# An antibody Fv against a cytoplasmic protein from Thermodesulfobacteriota

Target sequence: MKKNRTAIFAFKGNPICFVHVLLNAIDLHEKKAEVKIILEGEATKLIAELRKSEHSLHVLYEKAKELNLIDAVCRACAMKMGVLEVAETEGFRIADDMKGHAGMAPYLAQGYEIITL

Starting Fv: VH: EVQLQESGPSLVKPSQTLSLTCSVTGDSANSGLWSWIRKFPGNKLEYMGYITSSGKTGYHPSLKSRISITRDTSKNQHYLQLSSVTTEDTATYYCANIARGYWGEGTLVTVSA VL: DIVLTQSPATLSVTPGDSVSLSCRASQSIASDLHWYQQKSHESPRLLIKYASESLSGIPSRFSGSGSGTDFTLSINSVETEDFGMYFCQQRKQILSTFGGGTKLEIK

In silico complex, binder last:
């Protein structure tokens, strides 16, 4: 039986794109697949927006956090987007293994398939 | 699973420095935001301060001149130092990653002559 | 500096009663208010996040409401294991604060 391991690297800050990141990660988790979300680029600023309870994606975002599906936030990207402190307050792991950015290599080494959105 | 354990002396004399260690297993002490909280004998909680993944700290204003929170990522530990203690500092001390819901078991520190 | 004021300080009830605990913030914290339970000799336990959001593993008899400055934790049909301290916490600021607590005790 093949193990289903997916690492979803989210780059885009568009909530319409990000809702699919959240929905697919939760769906894969419920179907017993291993799934991790990595926040990069403009997607990092979504943590400041989605923590607001009035945001339409807030409930899905909080579900993904409860399930520990958000594995890392890119340090350099979060700094550029002005959300590093928010990411730390939210308890996320801050990744900087690739010249200050979150790299794909550690996930590939662990047998994850990489999906970018 | 993540576990946090506080360790250090249970009795400290007034004017001395209180030093506590938080040992983390199952997660990295360099990841996220780590906090120290204390519970006074009257069941009041005080958020003492935090240290971030970048090493930035923030402290409760009433403690700012006496508190230091540091870490050693190679040992997966973070530390609390509170100088010039008085009997008013008698409390149960907790380390925590509050956002992730991780709390240590707490350690009672009594400040007494 | 955001001050959280909890009331009442002590609430004496019989198991089966339904109760409400109040937390008031000195300034608006939107919904960034979180409720904790602490039983004797235990570490604090998160009950409700973001004022009203439930958590896996927390009995449904616990619910939260409010936004801005006025917040309420409700416990429908208190059970014997519910006695202990209840704290609100704001996380609007990275340097957080706790309320003074409400002691829920058996009448």
């Amino acid at each position: 039986m093949k193990k289903n391991r997916t690492a979803i690297f989210a780059f885009k800050g568009n909530p319409i794109c990000f809702v699919h990141v959240l929905l697919n990660a939760i769906d894969l988790h419920e179907k017993k697949a291993e799934v991790k979300i990595i926040l990069e680029g403009e997607a990092t600023k979504l943590i400041a927006e989605l923590r607001k309870s009035e945001h339409s994606l807030h409930v899905l975002y909080e579900k993904a956090k409860e399930l520990n599906l958000i594995d890392a936030v890119c340090r350099a990207c979060a700094m550029k987007m002005g959300v590093l402190e928010v990411a730390e307050t939210e308890g996320f792991r801050i990744a900087d293994d690739m010249k200050g950015h979150a790299g794909m290599a550690p996930y590939l080494a662990q047998g994850y398939e990489i999906i970018t959105l | 699973e993540v576990q946090l354990q506080e360790s250090g002396p249970s009795l400290v004399k007034p004017s001395q420095t209180l030093s506590l260690t938080c040992s983390v297993t199952g997660d990295s002490a360099n990841s996220g935001l780590w906090s120290w909280i204390r519970k006074f004998p009257g069941n009041k909680l005080e958020y003492m301060g935090y240290i971030t993944s970048s090493g930035k700290t923030g402290y409760h204003p009433s403690l700012k001149s006496r508190i230091s929170i540091t870490r050693d990522t190679s040992k997966n530990q973070h530390y609390l130092q509170l100088s010039s203690v008085t009997t008013e500092d008698t409390a149960t001390y907790y380390c925590a990653n509050i956002a992730r819901g991780y709390w240590g078991e707490g350690t009672l520190v009594t400040v007494s002559a | 500096d955001i001050v959280l004021t909890q009331s009442p300080a002590t609430l004496s009830v019989t198991p089966g009663d339904s109760v409400s605990l109040s937390c008031r913030a000195s300034q608006s914290i939107a919904s960034d208010l979180h409720w904790y339970q602490q039983k004797s000799h235990e570490s604090p336990r998160l009950l409700i996040k973001y004022a009203s959001e439930s958590l896996s593993g927390i009995p449904s008899r616990f619910s939260g409401s409010g936004s801005g400055t006025d917040f309420t934790l409700s416990i429908n049909s208190v059970e014997t294991e519910d006695f202990g301290m209840y704290f609100c916490q704001q996380r609007k600021q990275i340097l957080s604060t706790f309320g003074g607590g409400t002691k829920l005790e058996i009448k």

The site was rich in glutamate. The light chain faced the target's helical residues Arg51, His58, Glu62 and Glu66, while the heavy chain lay along Glu88 to Ile94, where a helix runs into a loop.

All structures and outcomes here were computed, and none was tested experimentally. Numbering is sequential along each chain. Each mutant was compared with the parent sequence, meaning the best design up to that point.

## Light-chain CDR-L2 and its partners

The light-chain Leu55 to Arg mutant was predicted to perform better than the starting design and became the parent sequence. Like the leucine, the arginine only grazed target Glu66, but light-chain Lys49 gained a salt bridge to that glutamate. Extra positive charge probably suited this acidic patch.

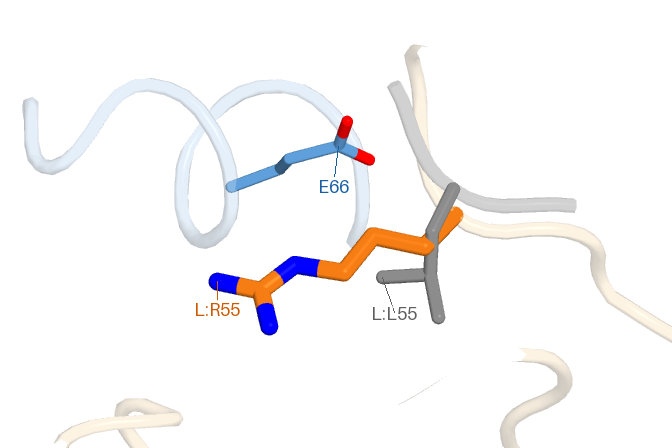
Light-chain Leu55 to Arg beside target Glu66, with the old side chain gray, the new one orange and the target blue. Each close-up shows one of several predicted models, with close polar atoms joined by dashes; the text counts only contacts that most of the models share.

Carrying heavy-chain Ser31 to Thr and light-chain Tyr50 to Leu, the Fv was expected to bind like the parent sequence, which was retained. Thr31, in CDR-H1, touched the target loop as lightly as serine had. Leu50 only brushed target His58 and Glu62, where the tyrosine ring had rested, at no evident net cost.

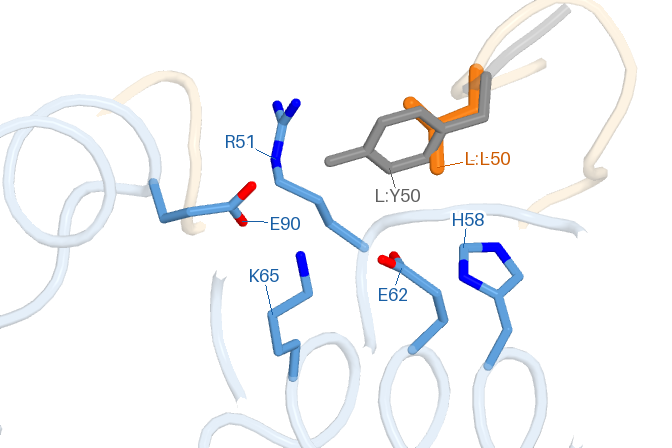
Light-chain Tyr50 to Leu near target Arg51, His58 and Glu62.

## Heavy-chain Arg100 and the light-chain contacts

Heavy-chain Arg100 to Asn with light-chain Ile94 to Gln decreased predicted binding. In CDR-H3, Arg100 had hydrogen-bonded to target Asn68 and the Gly91 backbone; the shorter asparagine held only Gly91. In CDR-L3, Gln94 traded packing against target Glu85 for a hydrogen bond to Thr89. Either change could have been responsible.

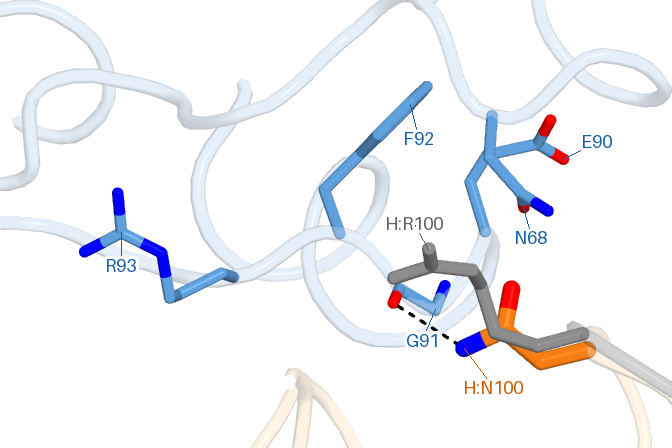
Heavy-chain Arg100 to Asn near target Asn68 and Gly91.

Once light-chain Lys49 to Arg was introduced, the modelled interaction weakened sharply. This framework lysine had formed salt bridges with target Glu62 and Glu66, and the mutant could not be placed reliably on the target. Charge was conserved, so the bulkier guanidinium group may have fitted poorly.

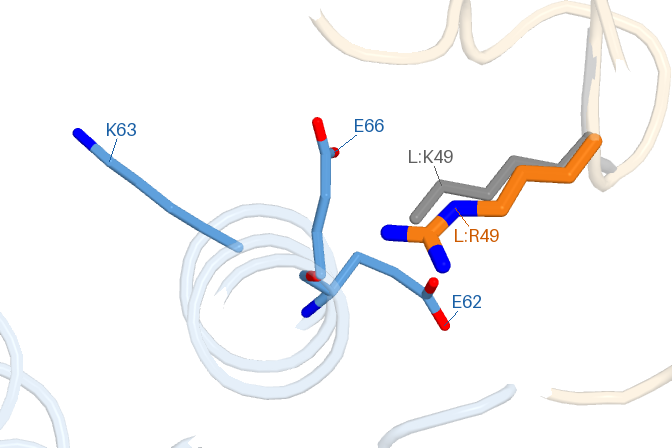
Light-chain Lys49 to Arg, laid onto the earlier pose, near target Glu62, Lys63 and Glu66.

With heavy-chain Arg100 to Asn alone, the predicted interface was worse than the parent's. Asparagine gave up the hydrogen bonds to target Asn68 and Gly91 and merely skimmed Lys65 and Asn68, while CDR-H1 and CDR-H2 rearranged their contacts. This mutation was therefore costly by itself, probably for lack of reach.

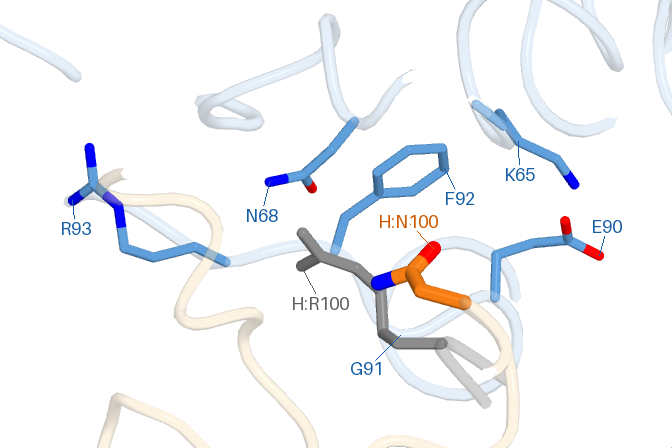
Heavy-chain Arg100 to Asn near target Lys65, Asn68 and Gly91.

## The heavy-chain loops along target Glu88 to Ile94

Under heavy-chain Asn30 to Arg and Gly101 to Pro, predicted binding was better, and both mutations entered the parent sequence. Neither old residue had held the target steadily, nor did the proline, and Arg30 sat near the like charge of target Arg93.

Instead, the neighbouring hydrogen bonds shifted: heavy-chain Gly32 moved from the target's Phe92 backbone to that of Gly91, Ser53 left target Arg75 and Glu88 for the Phe92 backbone, and Ser54 took up Glu88. Proline may have stiffened CDR-H3, but neither mutation was tested alone.

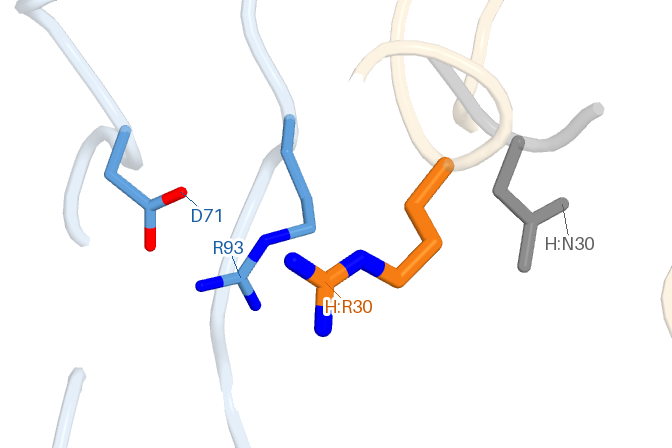
Heavy-chain Asn30 to Arg near target Asp71 and Arg93, with the old binder laid onto the new pose.

The heavy-chain Thr52 to Ser mutant was predicted to perform worse than the new parent. In CDR-H2, threonine had packed against target Glu88, whereas serine hardly reached it. The missing methyl group presumably loosened the fit in this setting.

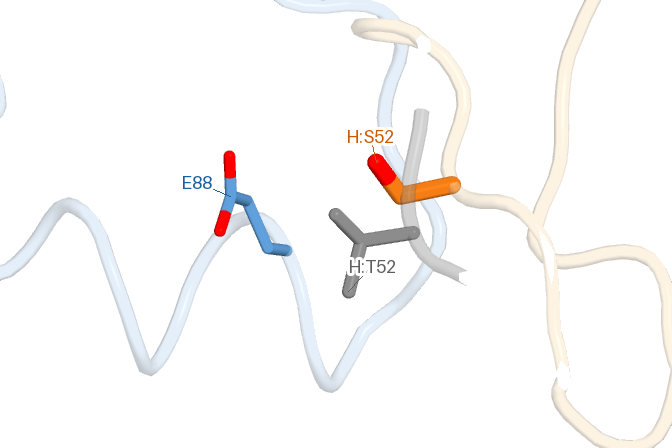
Heavy-chain Thr52 to Ser beside target Glu88.

Carrying heavy-chain Ala99 to Tyr and light-chain Asp32 to Tyr, the Fv was expected to bind less well. Tyr99, in CDR-H3, pressed against target Thr89, which alanine had only brushed, and the hydrogen bonds recently gained by heavy-chain Gly32, Ser53 and Ser54 disappeared. In CDR-L1, Tyr32 replaced a salt bridge to target Arg51 with packing. Added bulk and lost charge were both plausible causes.

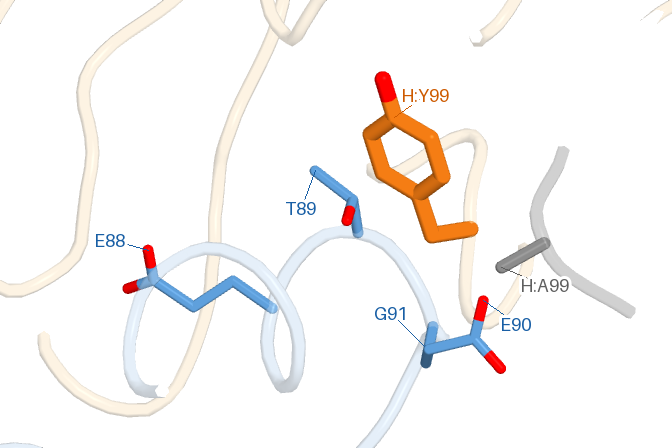
Heavy-chain Ala99 to Tyr near target Glu88, Thr89, Glu90 and Gly91.

Heavy-chain Ile98 to Leu made little difference to predicted binding and was not kept. Neither isomer made lasting contact with the target from this CDR-H3 position, although nearby Arg100 exchanged the backbone of target Glu90 for that of Glu66.

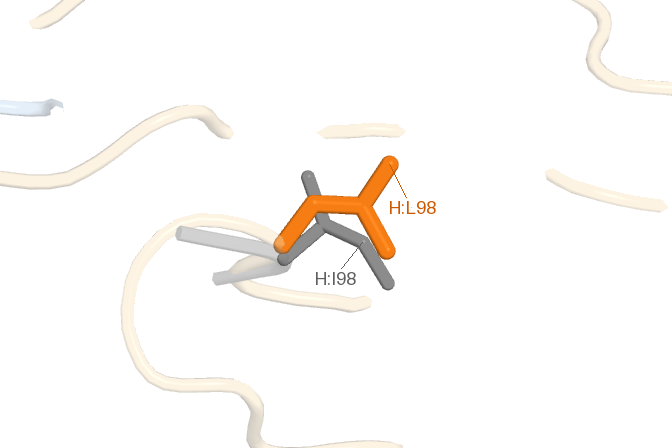
Heavy-chain Ile98 to Leu, with no target residue close enough to be drawn.

## The acidic helices and adjoining loops

Once light-chain Lys49 to Thr and Ile94 to Ala were introduced, the modelled interaction weakened. Short, neutral Thr49 lost the salt bridge to target Glu62, and Ala94 kept little of isoleucine's packing against target Thr89. Both removed contacts, so the cost could not be assigned to one.

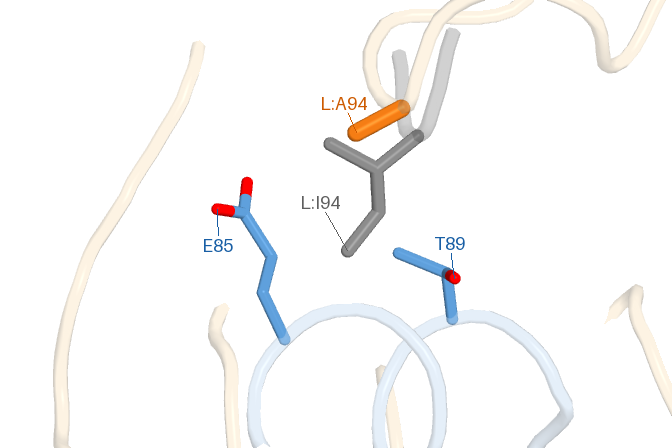
Light-chain Ile94 to Ala near target Glu85 and Thr89.

With heavy-chain Thr52 to Ile and light-chain Ser56 to Ile, the predicted interface was poorer than the parent's. Ile52 still lay against target Glu88, and Ile56, in CDR-L2, turned a glancing contact into packing against target Glu66 and Leu67 and a backbone hydrogen bond to Glu66. Those gains did not explain the outcome; the loss may have come from another rearrangement of the hydrogen bonds made by heavy-chain Gly32, Ser53 and Ser54.

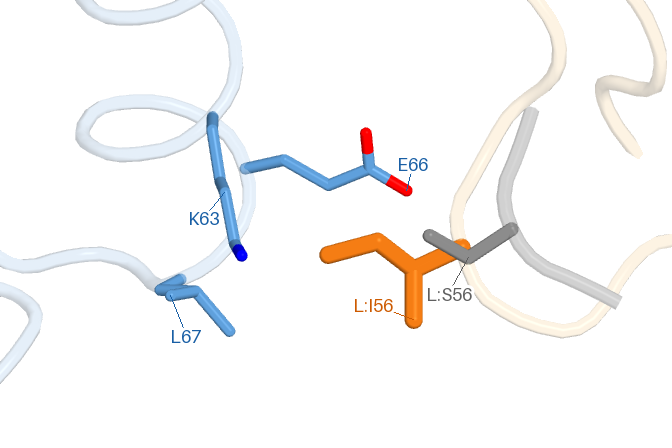
Light-chain Ser56 to Ile near target Glu66 and Leu67.

Under heavy-chain Arg100 to His and light-chain Lys49 to Asn, predicted binding was far worse. Histidine leaned on target Asn68 but lost arginine's hydrogen bonds to it and to the Glu90 and Gly91 backbone. Asn49 offered target Glu62 a neutral hydrogen bond in place of a salt bridge. Losing long, cationic side chains in both chains probably compounded the damage.

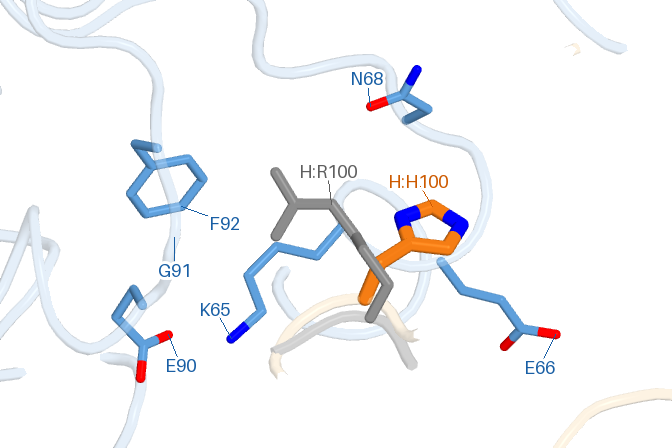
Heavy-chain Arg100 to His near target Asn68, Glu90 and Gly91.

## CDR-H2 with CDR-H3 and CDR-L2

The heavy-chain Ser53 to Thr mutant was predicted to perform on par with the parent sequence, which stayed. Threonine preserved the hydrogen bond to the target's Phe92 backbone and added packing against Arg93, suggesting that the methyl group was tolerated but contributed little.

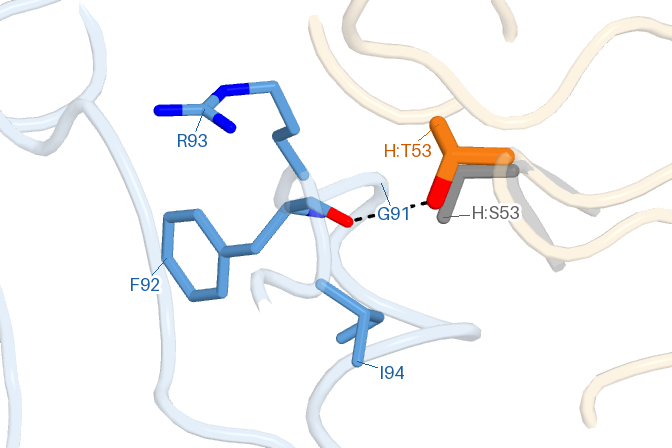
Heavy-chain Ser53 to Thr near target Phe92 and Arg93.

Carrying heavy-chain Ser54 to Lys and Ala99 to Leu, the Fv was expected to bind far worse. Ser54 had hydrogen-bonded to target Glu88, and Ala99 had lightly touched target Thr89 to Gly91. The mutant gave no trustworthy pose, so crowding by either larger side chain remained a guess.

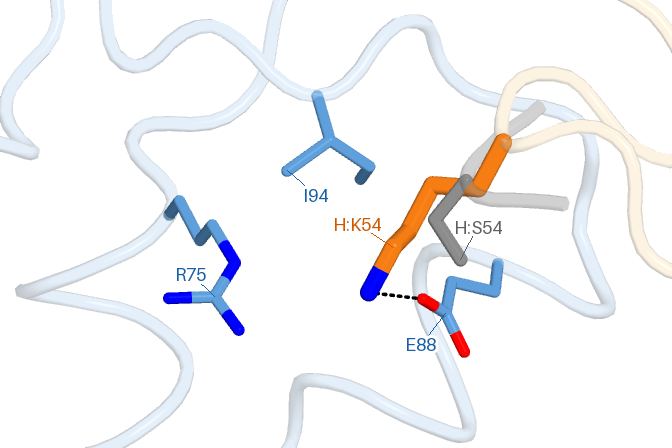
Heavy-chain Ser54 to Lys near target Arg75, Glu88 and Ile94.

Heavy-chain Ser54 to Ala with Arg100 to Glu caused a large decrease in predicted binding. Again no reliable complex emerged. Alanine lacked the hydroxyl that had engaged target Glu88, and glutamate could not replace arginine as a donor to the target's backbone carbonyls, though their separate effects were unknown.

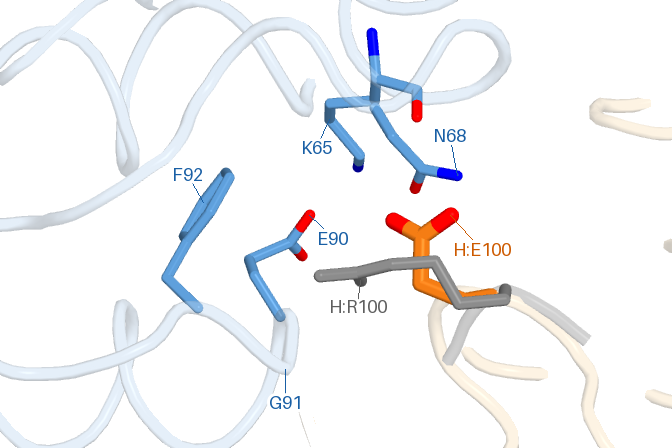
Heavy-chain Arg100 to Glu near target Asn68, Glu90 and Gly91.

Once heavy-chain Thr52 to Ser and light-chain Glu53 to Leu were introduced, the modelled interaction strengthened, and both were kept. Glu53, in CDR-L2, had hydrogen-bonded to target His58 but sat beside the like charge of Glu62. Leucine removed that repulsion and nestled against target Val59 and Glu62, while light-chain Tyr50 gained a hydrogen bond and packing with target Arg51. This time Ser52 both packed against and hydrogen-bonded to target Glu88. Because the serine had been unfavorable alone, leucine was the likelier source of the gain, although the two may have cooperated.

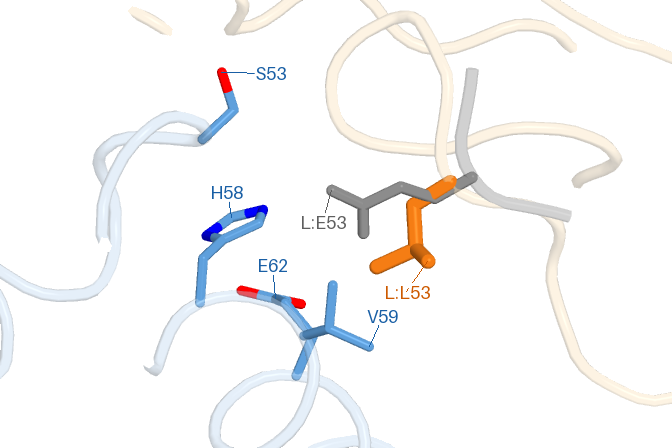
Light-chain Glu53 to Leu near target His58, Val59 and Glu62.

## The whole interface

That last mutant was the best overall, with a confidently modelled interface and far better predicted binding than the starting Fv. It carried heavy-chain Arg30, Ser52 and Pro101, and light-chain Leu53 and Arg55.

Final Fv: VH: EVQLQESGPSLVKPSQTLSLTCSVTGDSARSGLWSWIRKFPGNKLEYMGYISSSGKTGYHPSLKSRISITRDTSKNQHYLQLSSVTTEDTATYYCANIARPYWGEGTLVTVSA VL: DIVLTQSPATLSVTPGDSVSLSCRASQSIASDLHWYQQKSHESPRLLIKYASLSRSGIPSRFSGSGSGTDFTLSINSVETEDFGMYFCQQRKQILSTFGGGTKLEIK

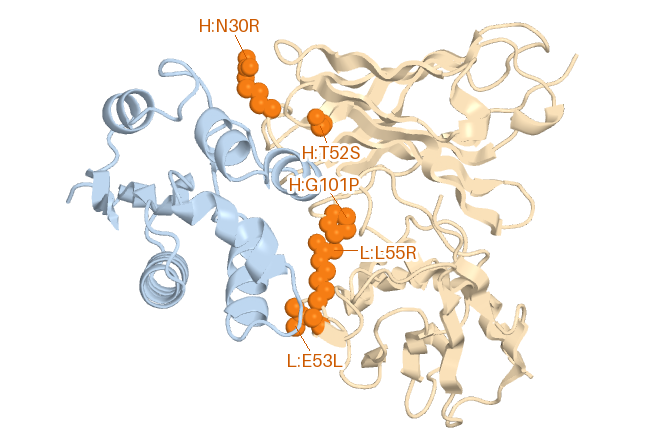
The final complex, with the target pale blue, the binder pale orange and the side chains that differ from the start as orange spheres.

Against target Glu62 and Glu66, the predictions favored lysine at light-chain 49, where even arginine was poorly tolerated, with arginine nearby at 55. They also favored a hydrophobic residue over an acid at light-chain 53, facing target Val59, at least alongside heavy-chain Ser52. Light-chain Asp32 paired with target Arg51, and light-chain Ile94 covered target Thr89, although neither was tested alone.

In the heavy chain, the predictions favored a long hydrogen-bond donor, Arg100, reaching target Asn68, and small hydroxyl-bearing residues at 52 to 54 against target Glu88 and the Phe92 backbone. Arg30 and Pro101 helped as a pair, apparently indirectly. The changes to avoid were replacing light-chain Lys49 or heavy-chain Arg100 and, on the weaker evidence of double mutants, enlarging heavy-chain Ala99 or removing the hydroxyl of heavy-chain Ser54.